# Mutating a nanobody against a DUF4176 protein

The starting design is a 121-residue nanobody, modelled against a DUF4176 domain-containing protein from Bacilli. The structures and binding effects described here are model predictions, and experiments could show something different.

Target sequence, possibly one domain of the protein: MEILPIGSVVQLKNGDIKLMILNRAPLYNQDGVIGYFDYSACIYPAGKIEDQVYFFNNENIEKIYFKGYVDDQEKLFQEQYEEKIKNIQYPKFKVENE

Starting nanobody: QVQLQESGGGVVGPGGSLRLACAFSGRTDDVLIIAWFRQTPGEERDFVAAIVLVYGVTSYGDFVEGRFTITRDNAKNTVNLQMNFLKPEDTADYYCAAERKGSVLPRYDYWGQGTQVTVSS

Predicted starting complex, target first:
């Protein structure tokens, strides 16, 4: 599974506002339990409003409007990402669909 | 928390216009996004439009095709949906929904009871 670059612009299922990806494998503390998601993102085009970010996974994405910048550094990041996730010591959180 | 009340639904012929309003009350300083959804019986809700209250950023479902406009009345806690060039396919129950500040999950926390829009020839 290919991870999207930061700066990618997406729309989640249910037709919400466009989001721009900020992080890959961000950690989230849910009531003392630390886990991760595939992404965190801000509102596009407004950007990060105060501390507001959203967390979600690849399966939550409906549409990709733009894939972010990919150079040799990003390619290396993606090659290393699969091994990083294999060895991650945190549970993966899910966003439940209604 | 936050209470939502829709109004402005009704019956109109094809090509006509309607203006829906969503009044929100309660902890209104805690609201980040107001959105409109629509639903026909037996189908999933369709995203219609959303407005981010702080900067007025708007988003529309693909089927809108420039026919609808979502706006905020800054003097009131009201978000309006102007619907022009209505088609029979726009017949549905229309719901407003609100997302609170600080939500980390991509879903709306508060929902109104809906207002019916019927477009018939």
């Amino acid at each position: 599974m290919e991870i999207l670059p930061i700066g990618s612009v997406v729309q989640l299922k249910n037709g919400d506002i466009k989001l721009m990806i900020l992080n890959r494998a961000p950690l989230y503390n849910q009531d003392g339990v630390i886990g991760y998601f595939d992404y965190s993102a801000c509102i596009y085009p407004a950007g990060k409003i105060e501390d507001q970010v959203y967390f979600f996974n690849n399966e939550n994405i409906e549409k990709i409007y733009f894939k972010g910048y990919v150079d040799d550094q990003e390619k290396l990041f993606q090659e290393q990402y699969e091994e990083k996730i294999k060895n991650i010591q945190y549970p993966k959180f899910k966003v439940e669909n209604e | 928390q936050v209470q939502l009340q829709e109004s402005g639904g009704g019956v109109v012929g094809p090509g006509g216009s309607l203006r829906l309003a969503c009044a929100f009350s309660g902890r209104t300083d805690d609201v980040l996004i107001i959105a409109w959804f629509r639903q026909t019986p037996g189908e999933e809700r369709d995203f219609v439009a959303a407005i981010v209250l702080v900067y007025g950023v708007t988003s529309y479902g693909d089927f809108v095709e420039g026919r609808f406009t979502i706006t905020r009345d800054n003097a009131k806690n009201t978000v309006n949906l102007q619907m022009n060039f209505l088609k029979p396919e726009d017949t549905a129950d229309y719901y407003c929904a609100a997302e609170r500040k600080g939500s980390v999950l991509p879903r709306y926390d508060y929902w109104g009871q809906g207002t019916q829009v019927t477009v018939s020839s």

Numbering is sequential along each chain, with no antibody scheme. The nanobody's CDR3 lies along a target strand: Val104 pairs backbone to backbone with target Phe55 and packs against that ring and target Tyr28. In the same loop, Glu99 hydrogen-bonds to target Tyr54, Gly102 and Ser103 make backbone hydrogen bonds with target Gln52, Pro106 rests on target Leu12, and Tyr108 hydrogen-bonds to target Asp16.

From CDR1, Leu32 leans on target Gln52. From CDR2, Ala50 meets target Ile17, Val52 meets target Ile43, and Tyr55 covers target Ala46 and Ile49. Framework Asp62 forms a salt bridge with target Lys63. Each candidate is built on the incumbent, the best design so far, and compared with it.

1. Glycine in place of Pro106 scores below the incumbent. This CDR3 proline packs against target Leu12, whereas the glycine version cannot be placed on the target with confidence. Glycine has no side chain and loosens the backbone, so lost packing or added flexibility could be responsible.

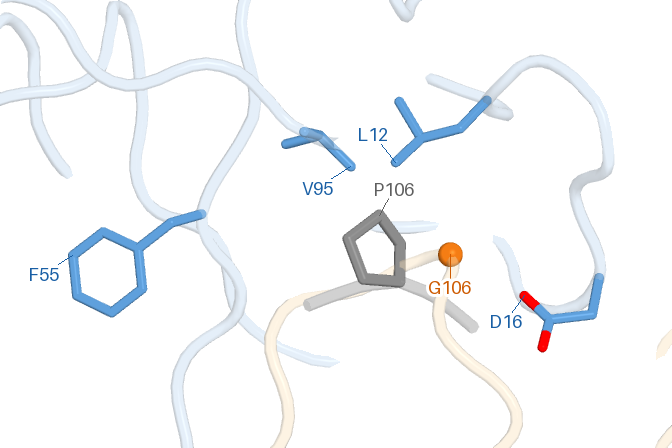
Glycine in place of Pro106 near target Leu12, Asp16, Phe55 and Val95, with the old side chain gray, the new one orange and target residues blue. Throughout, dashed lines are the polar contacts of just the one model drawn; only those that persist from model to model count as bonds in the text.

2. With serine in place of Arg107, computed binding goes down. The CDR3 arginine has no consistent partner on the target, and the candidate has no reliable pose, so contacts do not explain the drop. Removing a positive charge near the target's acidic tail is one possible cause.

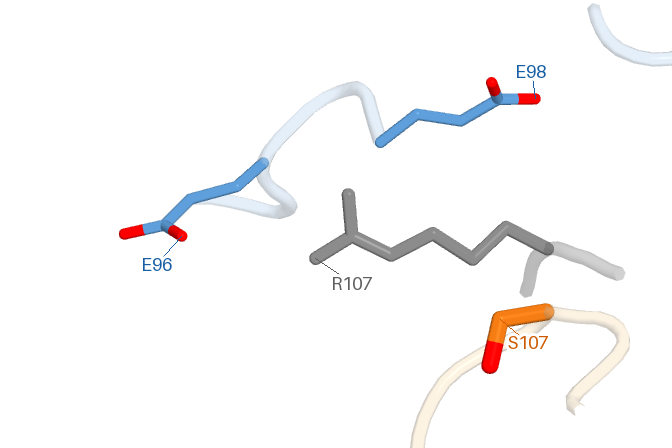
Serine in place of Arg107, with target Glu96 and Glu98.

3. Serine in place of Asp29 scores about level with the incumbent. Neither side chain keeps in touch with the target from this CDR1 position. A salt bridge appears between nanobody Arg107 and target Glu98, without a clear benefit, and the starting design stays.

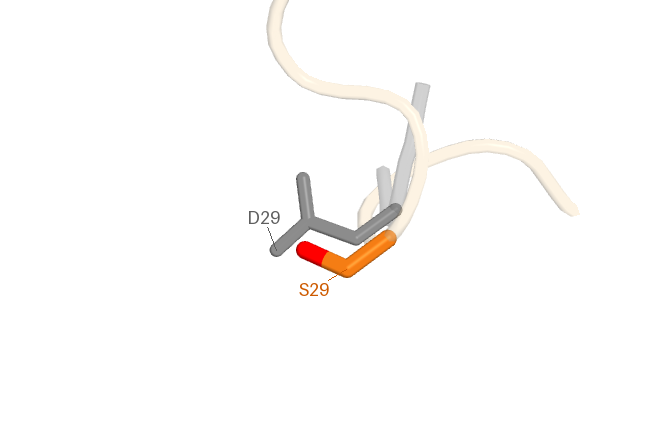
Serine in place of Asp29, with no target residue close enough to draw.

4. Asparagine in place of Ile33 is inferior by the score. The CDR1 isoleucine only grazes target Ile17, Ile43 and Tyr54, yet the candidate's placement is uncertain. A polar amide may sit poorly among these largely hydrophobic neighbours, even where direct contact is light.

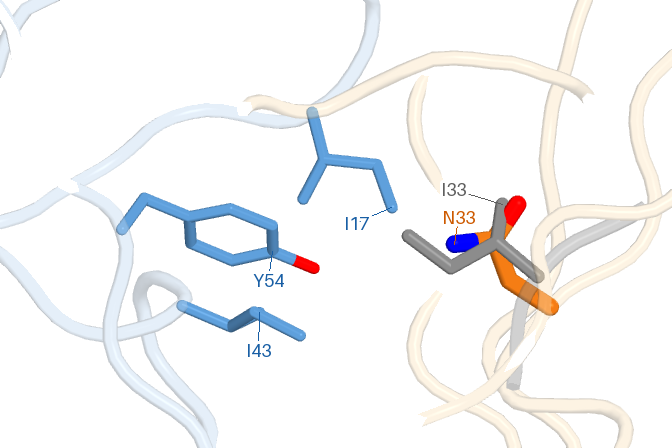
Asparagine in place of Ile33, with target Ile17, Ile43 and Tyr54.

5. Isoleucine in place of Val52, together with phenylalanine in place of Tyr55, scores below the incumbent. In CDR2, the valine packs against target Ile43 and the tyrosine against target Ala46 and Ile49. One mutation adds a carbon and the other removes a hydroxyl, but with no dependable pose and neither tested alone, the loss cannot be assigned.

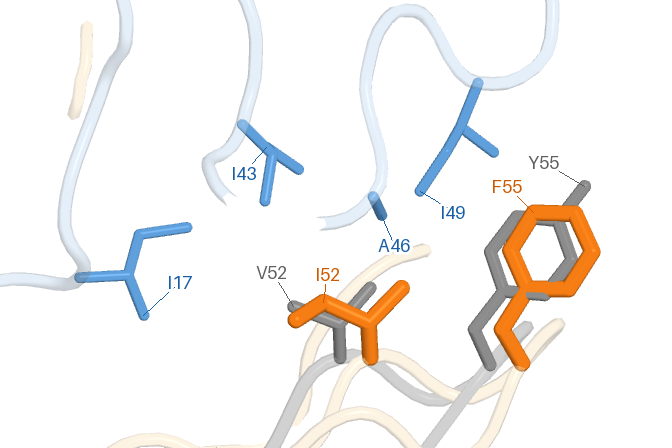
Isoleucine in place of Val52 and phenylalanine in place of Tyr55, with target Ile17, Ile43, Ala46 and Ile49.

6. Isoleucine in place of Leu32 sends computed binding down. The CDR1 leucine lies against target Gln52, while its isomer yields no convincing complex. Isoleucine branches closer to the backbone, which suggests that shape matters here as well as hydrophobicity.

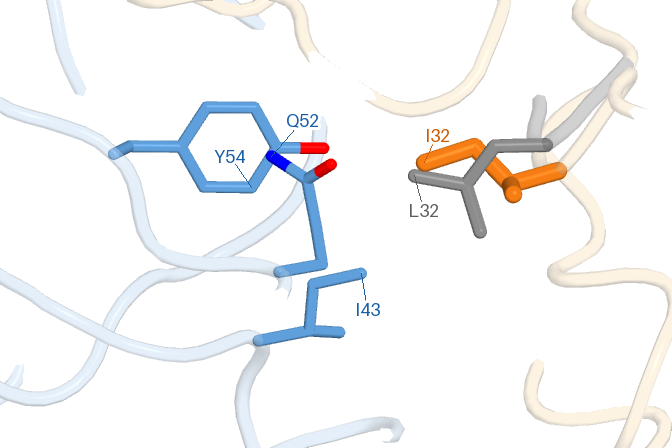
Isoleucine in place of Leu32, with target Ile43, Gln52 and Tyr54.

7. Alanine in place of Pro106 is inferior by the score. As with glycine, proline's packing on target Leu12 gives way to an uncertain pose. Alanine is less flexible than glycine and still falls short, perhaps because a methyl group fills too little space.

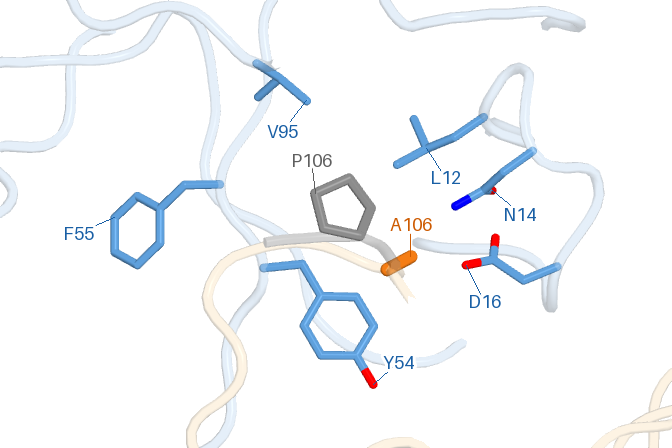
Alanine in place of Pro106, with target Leu12, Asn14, Asp16, Tyr54, Phe55 and Val95.

8. A candidate with isoleucine in place of Leu32 and glutamate in place of Gly102 scores below the incumbent. Both original residues engage target Gln52, the leucine by packing and the glycine through a backbone hydrogen bond. No trustworthy pose emerges. Since the isoleucine already lowers the score alone, this says little about the glutamate.

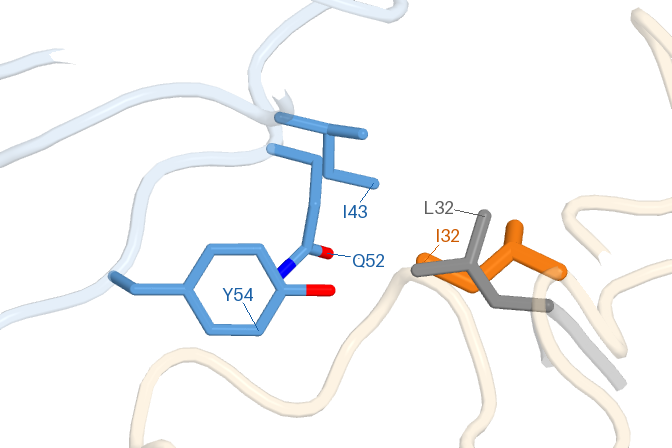
Isoleucine in place of Leu32, with target Ile43, Gln52 and Tyr54.

9. With isoleucine in place of both Val57 and Val104, computed binding goes up. In CDR2, Val57 only brushes target Tyr44, Pro45 and Ala46, whereas Ile57 packs against the latter two. In CDR3, Ile104 keeps valine's packing on target Tyr28 and Phe55 and the backbone bond to Phe55. Nanobody Lys101 also comes to rest on target Glu50. The extra carbons plausibly improve the fit, though neither mutation can take sole credit. Both carry into the new incumbent.

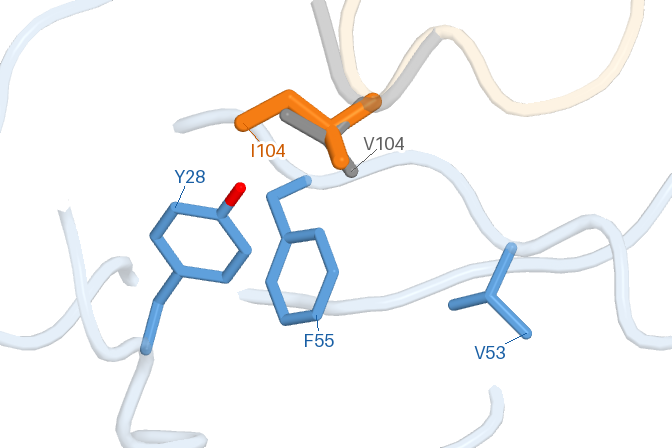
Isoleucine in place of Val104, with target Tyr28, Val53 and Phe55.

10. Phenylalanine in place of Tyr108 scores below the incumbent. The CDR3 ring still lies against target Asp16, but the hydrogen bond to it goes with the hydroxyl. Elsewhere, nanobody Lys101 leaves target Glu50, and framework Asp62 gains a salt bridge with target Lys63. The likeliest reading is that the aspartate benefits from a hydrogen-bond donor.

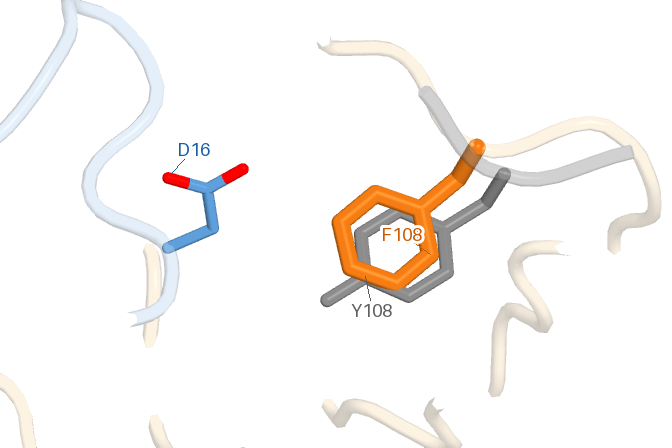
Phenylalanine in place of Tyr108, with target Asp16.

11. Glutamine in place of Ser103 leaves computed binding essentially unchanged. Both versions make a backbone hydrogen bond with target Gln52, and the longer polar side chain adds no new partner. The incumbent keeps its serine.

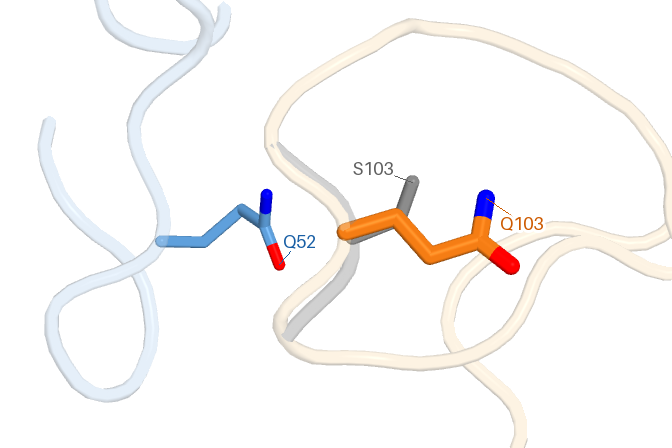
Glutamine in place of Ser103, with target Gln52.

12. Arginine in place of Ser59, combined with aspartate in place of Gly102, is far inferior by the score. Ser59 in CDR2 hydrogen-bonds to the backbone of target Asp16, and Gly102 has its backbone bond with target Gln52. The candidate settles into no reliable pose. Arginine may crowd the serine's spot, or aspartate may distort CDR3, but the pair cannot be separated.

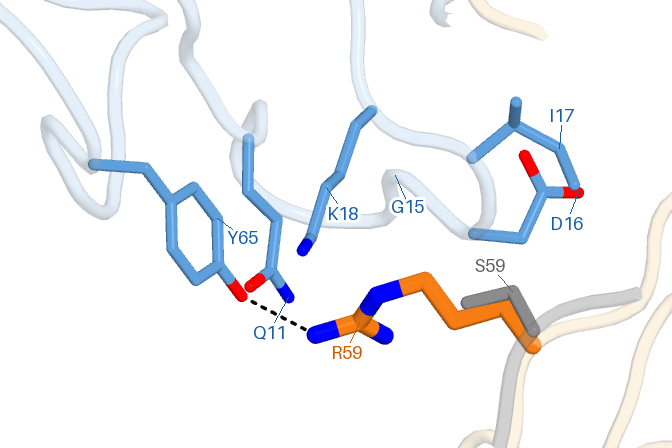
Arginine in place of Ser59, with target Gln11, Gly15, Asp16, Ile17, Lys18 and Tyr65.

13. Glutamine in place of Pro106 is superior by the score. Proline here packs on target Leu12 and Tyr54. Glutamine keeps Tyr54, trades Leu12 for target Gly15 and Leu19, and hydrogen-bonds to the backbone of target Ile17. The proline ring is therefore dispensable, at least in this design. The position seems to reward filling space, which glycine and alanine cannot do, and offering a polar tip. This candidate becomes the incumbent.

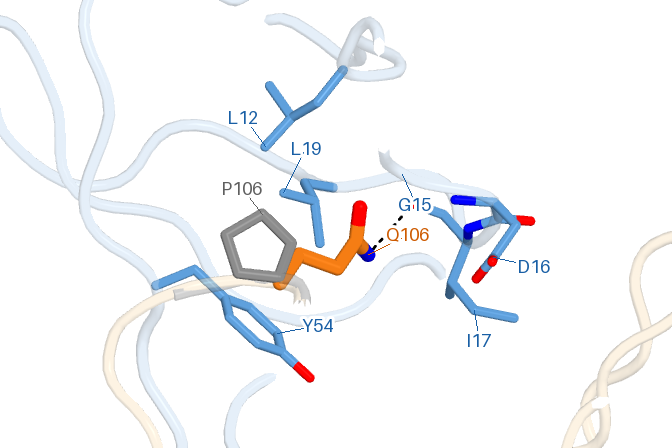
Glutamine in place of Pro106, with target Leu12, Gly15, Asp16, Ile17, Leu19 and Tyr54.

14. Methionine in place of both Leu32 and Ile104 brings computed binding down. Met32 keeps target Gln52 and reaches target Ile43 and Ile49, while nanobody Ala50 gains contact with target Ile17. Met104 holds on to target Phe55 and picks up Val53, but loses Tyr28, Phe37 and the backbone bond to Phe55. That lost strand pairing is a plausible cause, although either methionine could contribute.

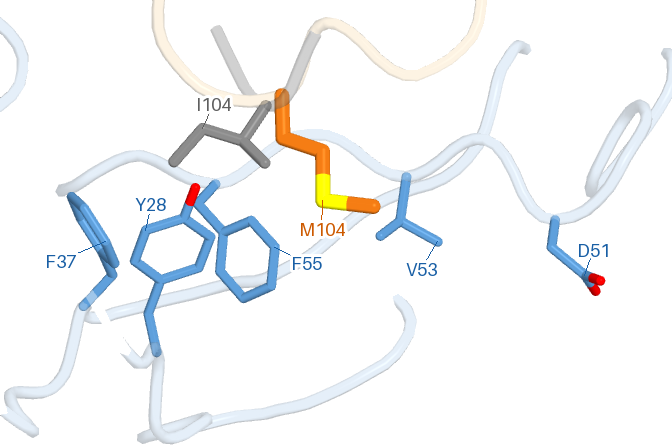
Methionine in place of Ile104, with target Tyr28, Phe37, Asp51, Val53 and Phe55.

15. Isoleucine in place of Ser103 scores below the incumbent. The backbone bond with target Gln52 disappears, and Ile103 takes over target Tyr28 and Phe55, while nanobody Ile104 moves from those rings to target Tyr54. Nanobody Leu105 and Ala50 gain packing on target Phe37 and Ile17, respectively, and nanobody Val54 loses target Ile49. Unlike glutamine, a hydrophobic residue here appears to pull CDR3 out of register.

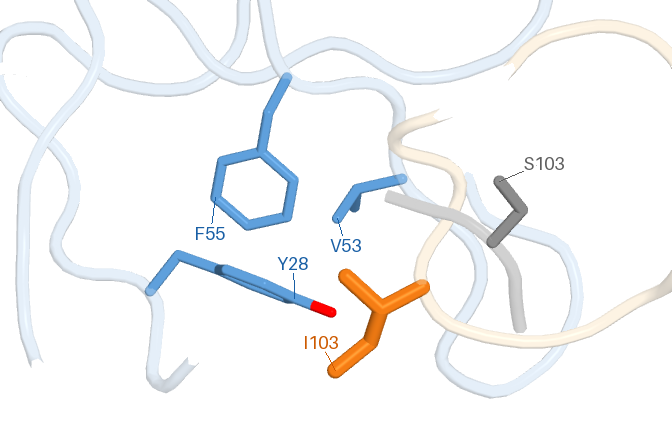
Isoleucine in place of Ser103, with the old binder laid onto the new pose beside target Tyr28, Val53 and Phe55.

16. With tryptophan in place of Ile57, computed binding goes down sharply. Isoleucine fits against target Pro45 and Ala46, but the tryptophan version has no credible placement. A spot that accepts valine and isoleucine probably lacks room for a rigid double ring.

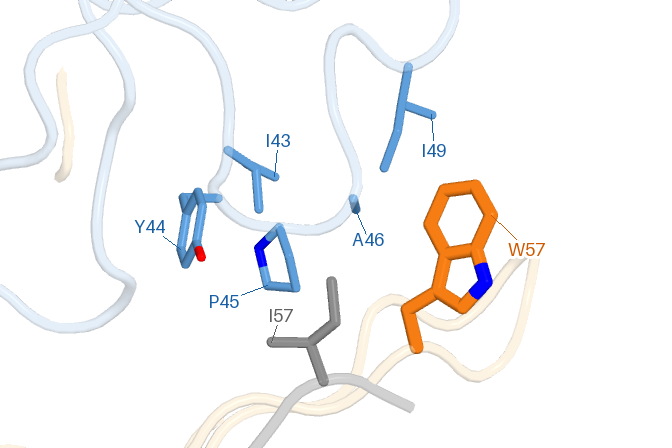
Tryptophan in place of Ile57, with target Ile43, Tyr44, Pro45, Ala46 and Ile49.

17. Arginine in place of Glu99 scores above the incumbent. Like glutamate, it packs against target Tyr54 and hydrogen-bonds to it, and it adds a salt bridge with target Asp16. Reversing the charge in CDR3 probably helps by giving that acidic residue a complementary partner. The arginine is carried forward.

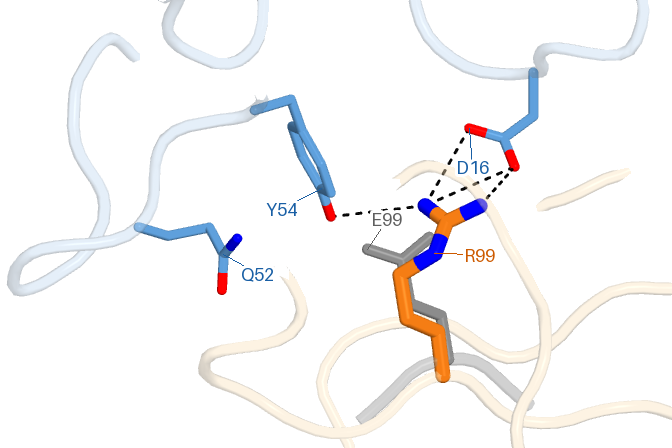
Arginine in place of Glu99, with target Asp16, Gln52 and Tyr54.

18. Isoleucine in place of Arg99 is far inferior by the score. The salt bridge to target Asp16 and the hydrogen bond to target Tyr54 vanish, leaving only a glancing touch on the ring. Nanobody Gln106 also loses a hydrogen bond to Asp16, and nanobody Ile57 and Ser59 leave target Ile17 as Ala50 meets it. A short, nonpolar side chain seems to unsettle the surrounding network.

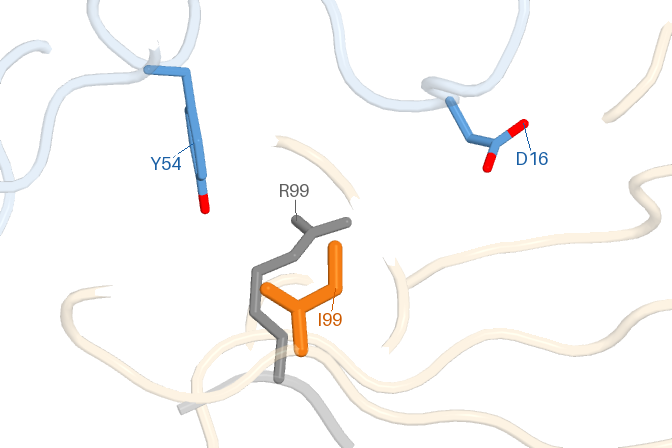
Isoleucine in place of Arg99, with target Asp16 and Tyr54.

19. Methionine in place of Arg99, with alanine in place of Ile104, scores below the incumbent. Met99 packs on target Tyr54 but offers neither the hydrogen bond nor the salt bridge to target Asp16. Ala104 retains contact with target Tyr28 and Phe55, including the backbone bond. Nanobody Gln106 loses target Gly15 and the Asp16 backbone, and nanobody Ile57 loses target Ile17, while Ala50 gains Ile17 and Asp62 bridges to target Lys63. The missing polar bonds may explain the decline, but alanine's smaller size could also count.

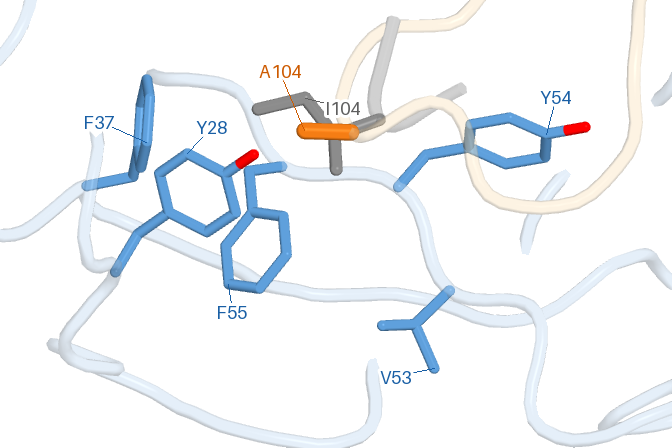
Alanine in place of Ile104, with target Tyr28, Phe37, Val53, Tyr54 and Phe55.

The best design overall is candidate 17, which differs from the start by Ile57, Arg99, Ile104 and Gln106. It scores far above the starting design, and its predicted interface is moderately confident.

Final nanobody: QVQLQESGGGVVGPGGSLRLACAFSGRTDDVLIIAWFRQTPGEERDFVAAIVLVYGITSYGDFVEGRFTITRDNAKNTVNLQMNFLKPEDTADYYCAARRKGSILQRYDYWGQGTQVTVSS

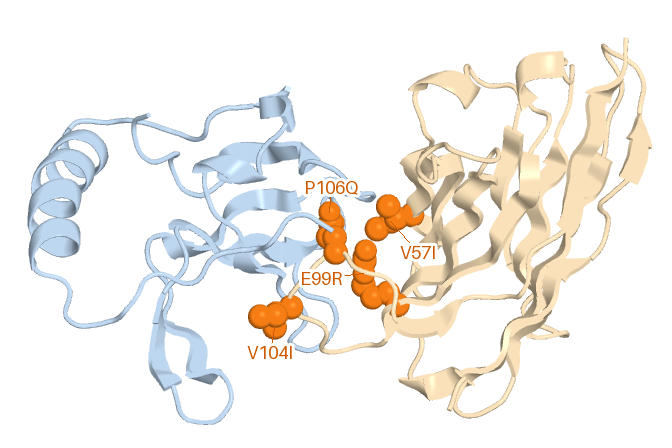
The final complex, with the target pale blue, the nanobody pale orange and the side chains that differ from the start as orange spheres.

For this target, the predictions favor polar partners around its Asp16 and Tyr54. Nanobody position 99 does best with a long, positive side chain that reaches both. Position 106 suits glutamine, which packs on Tyr54 and bonds to the target's Asp16–Ile17 loop. Tyr108 contributes a hydroxyl to the aspartate, and Ser59 bonds to its backbone.

They also favor keeping CDR3 in register, with Gly102 and a polar residue at 103 beside target Gln52, and isoleucine at 104 against target Tyr28 and Phe55. In CDR2, a medium aliphatic residue at 57 fits target Ile17, Pro45 and Ala46, although the two isoleucines were only introduced together. Nanobody Leu32, Ile33 and Arg107 are worth retaining, as is the pair Val52 and Tyr55.

The changes to avoid, on these predictions, are tiny residues at 106, a bulky ring at 57, hydrophobic replacements at 99 or 103, and loss of the hydroxyl at 108.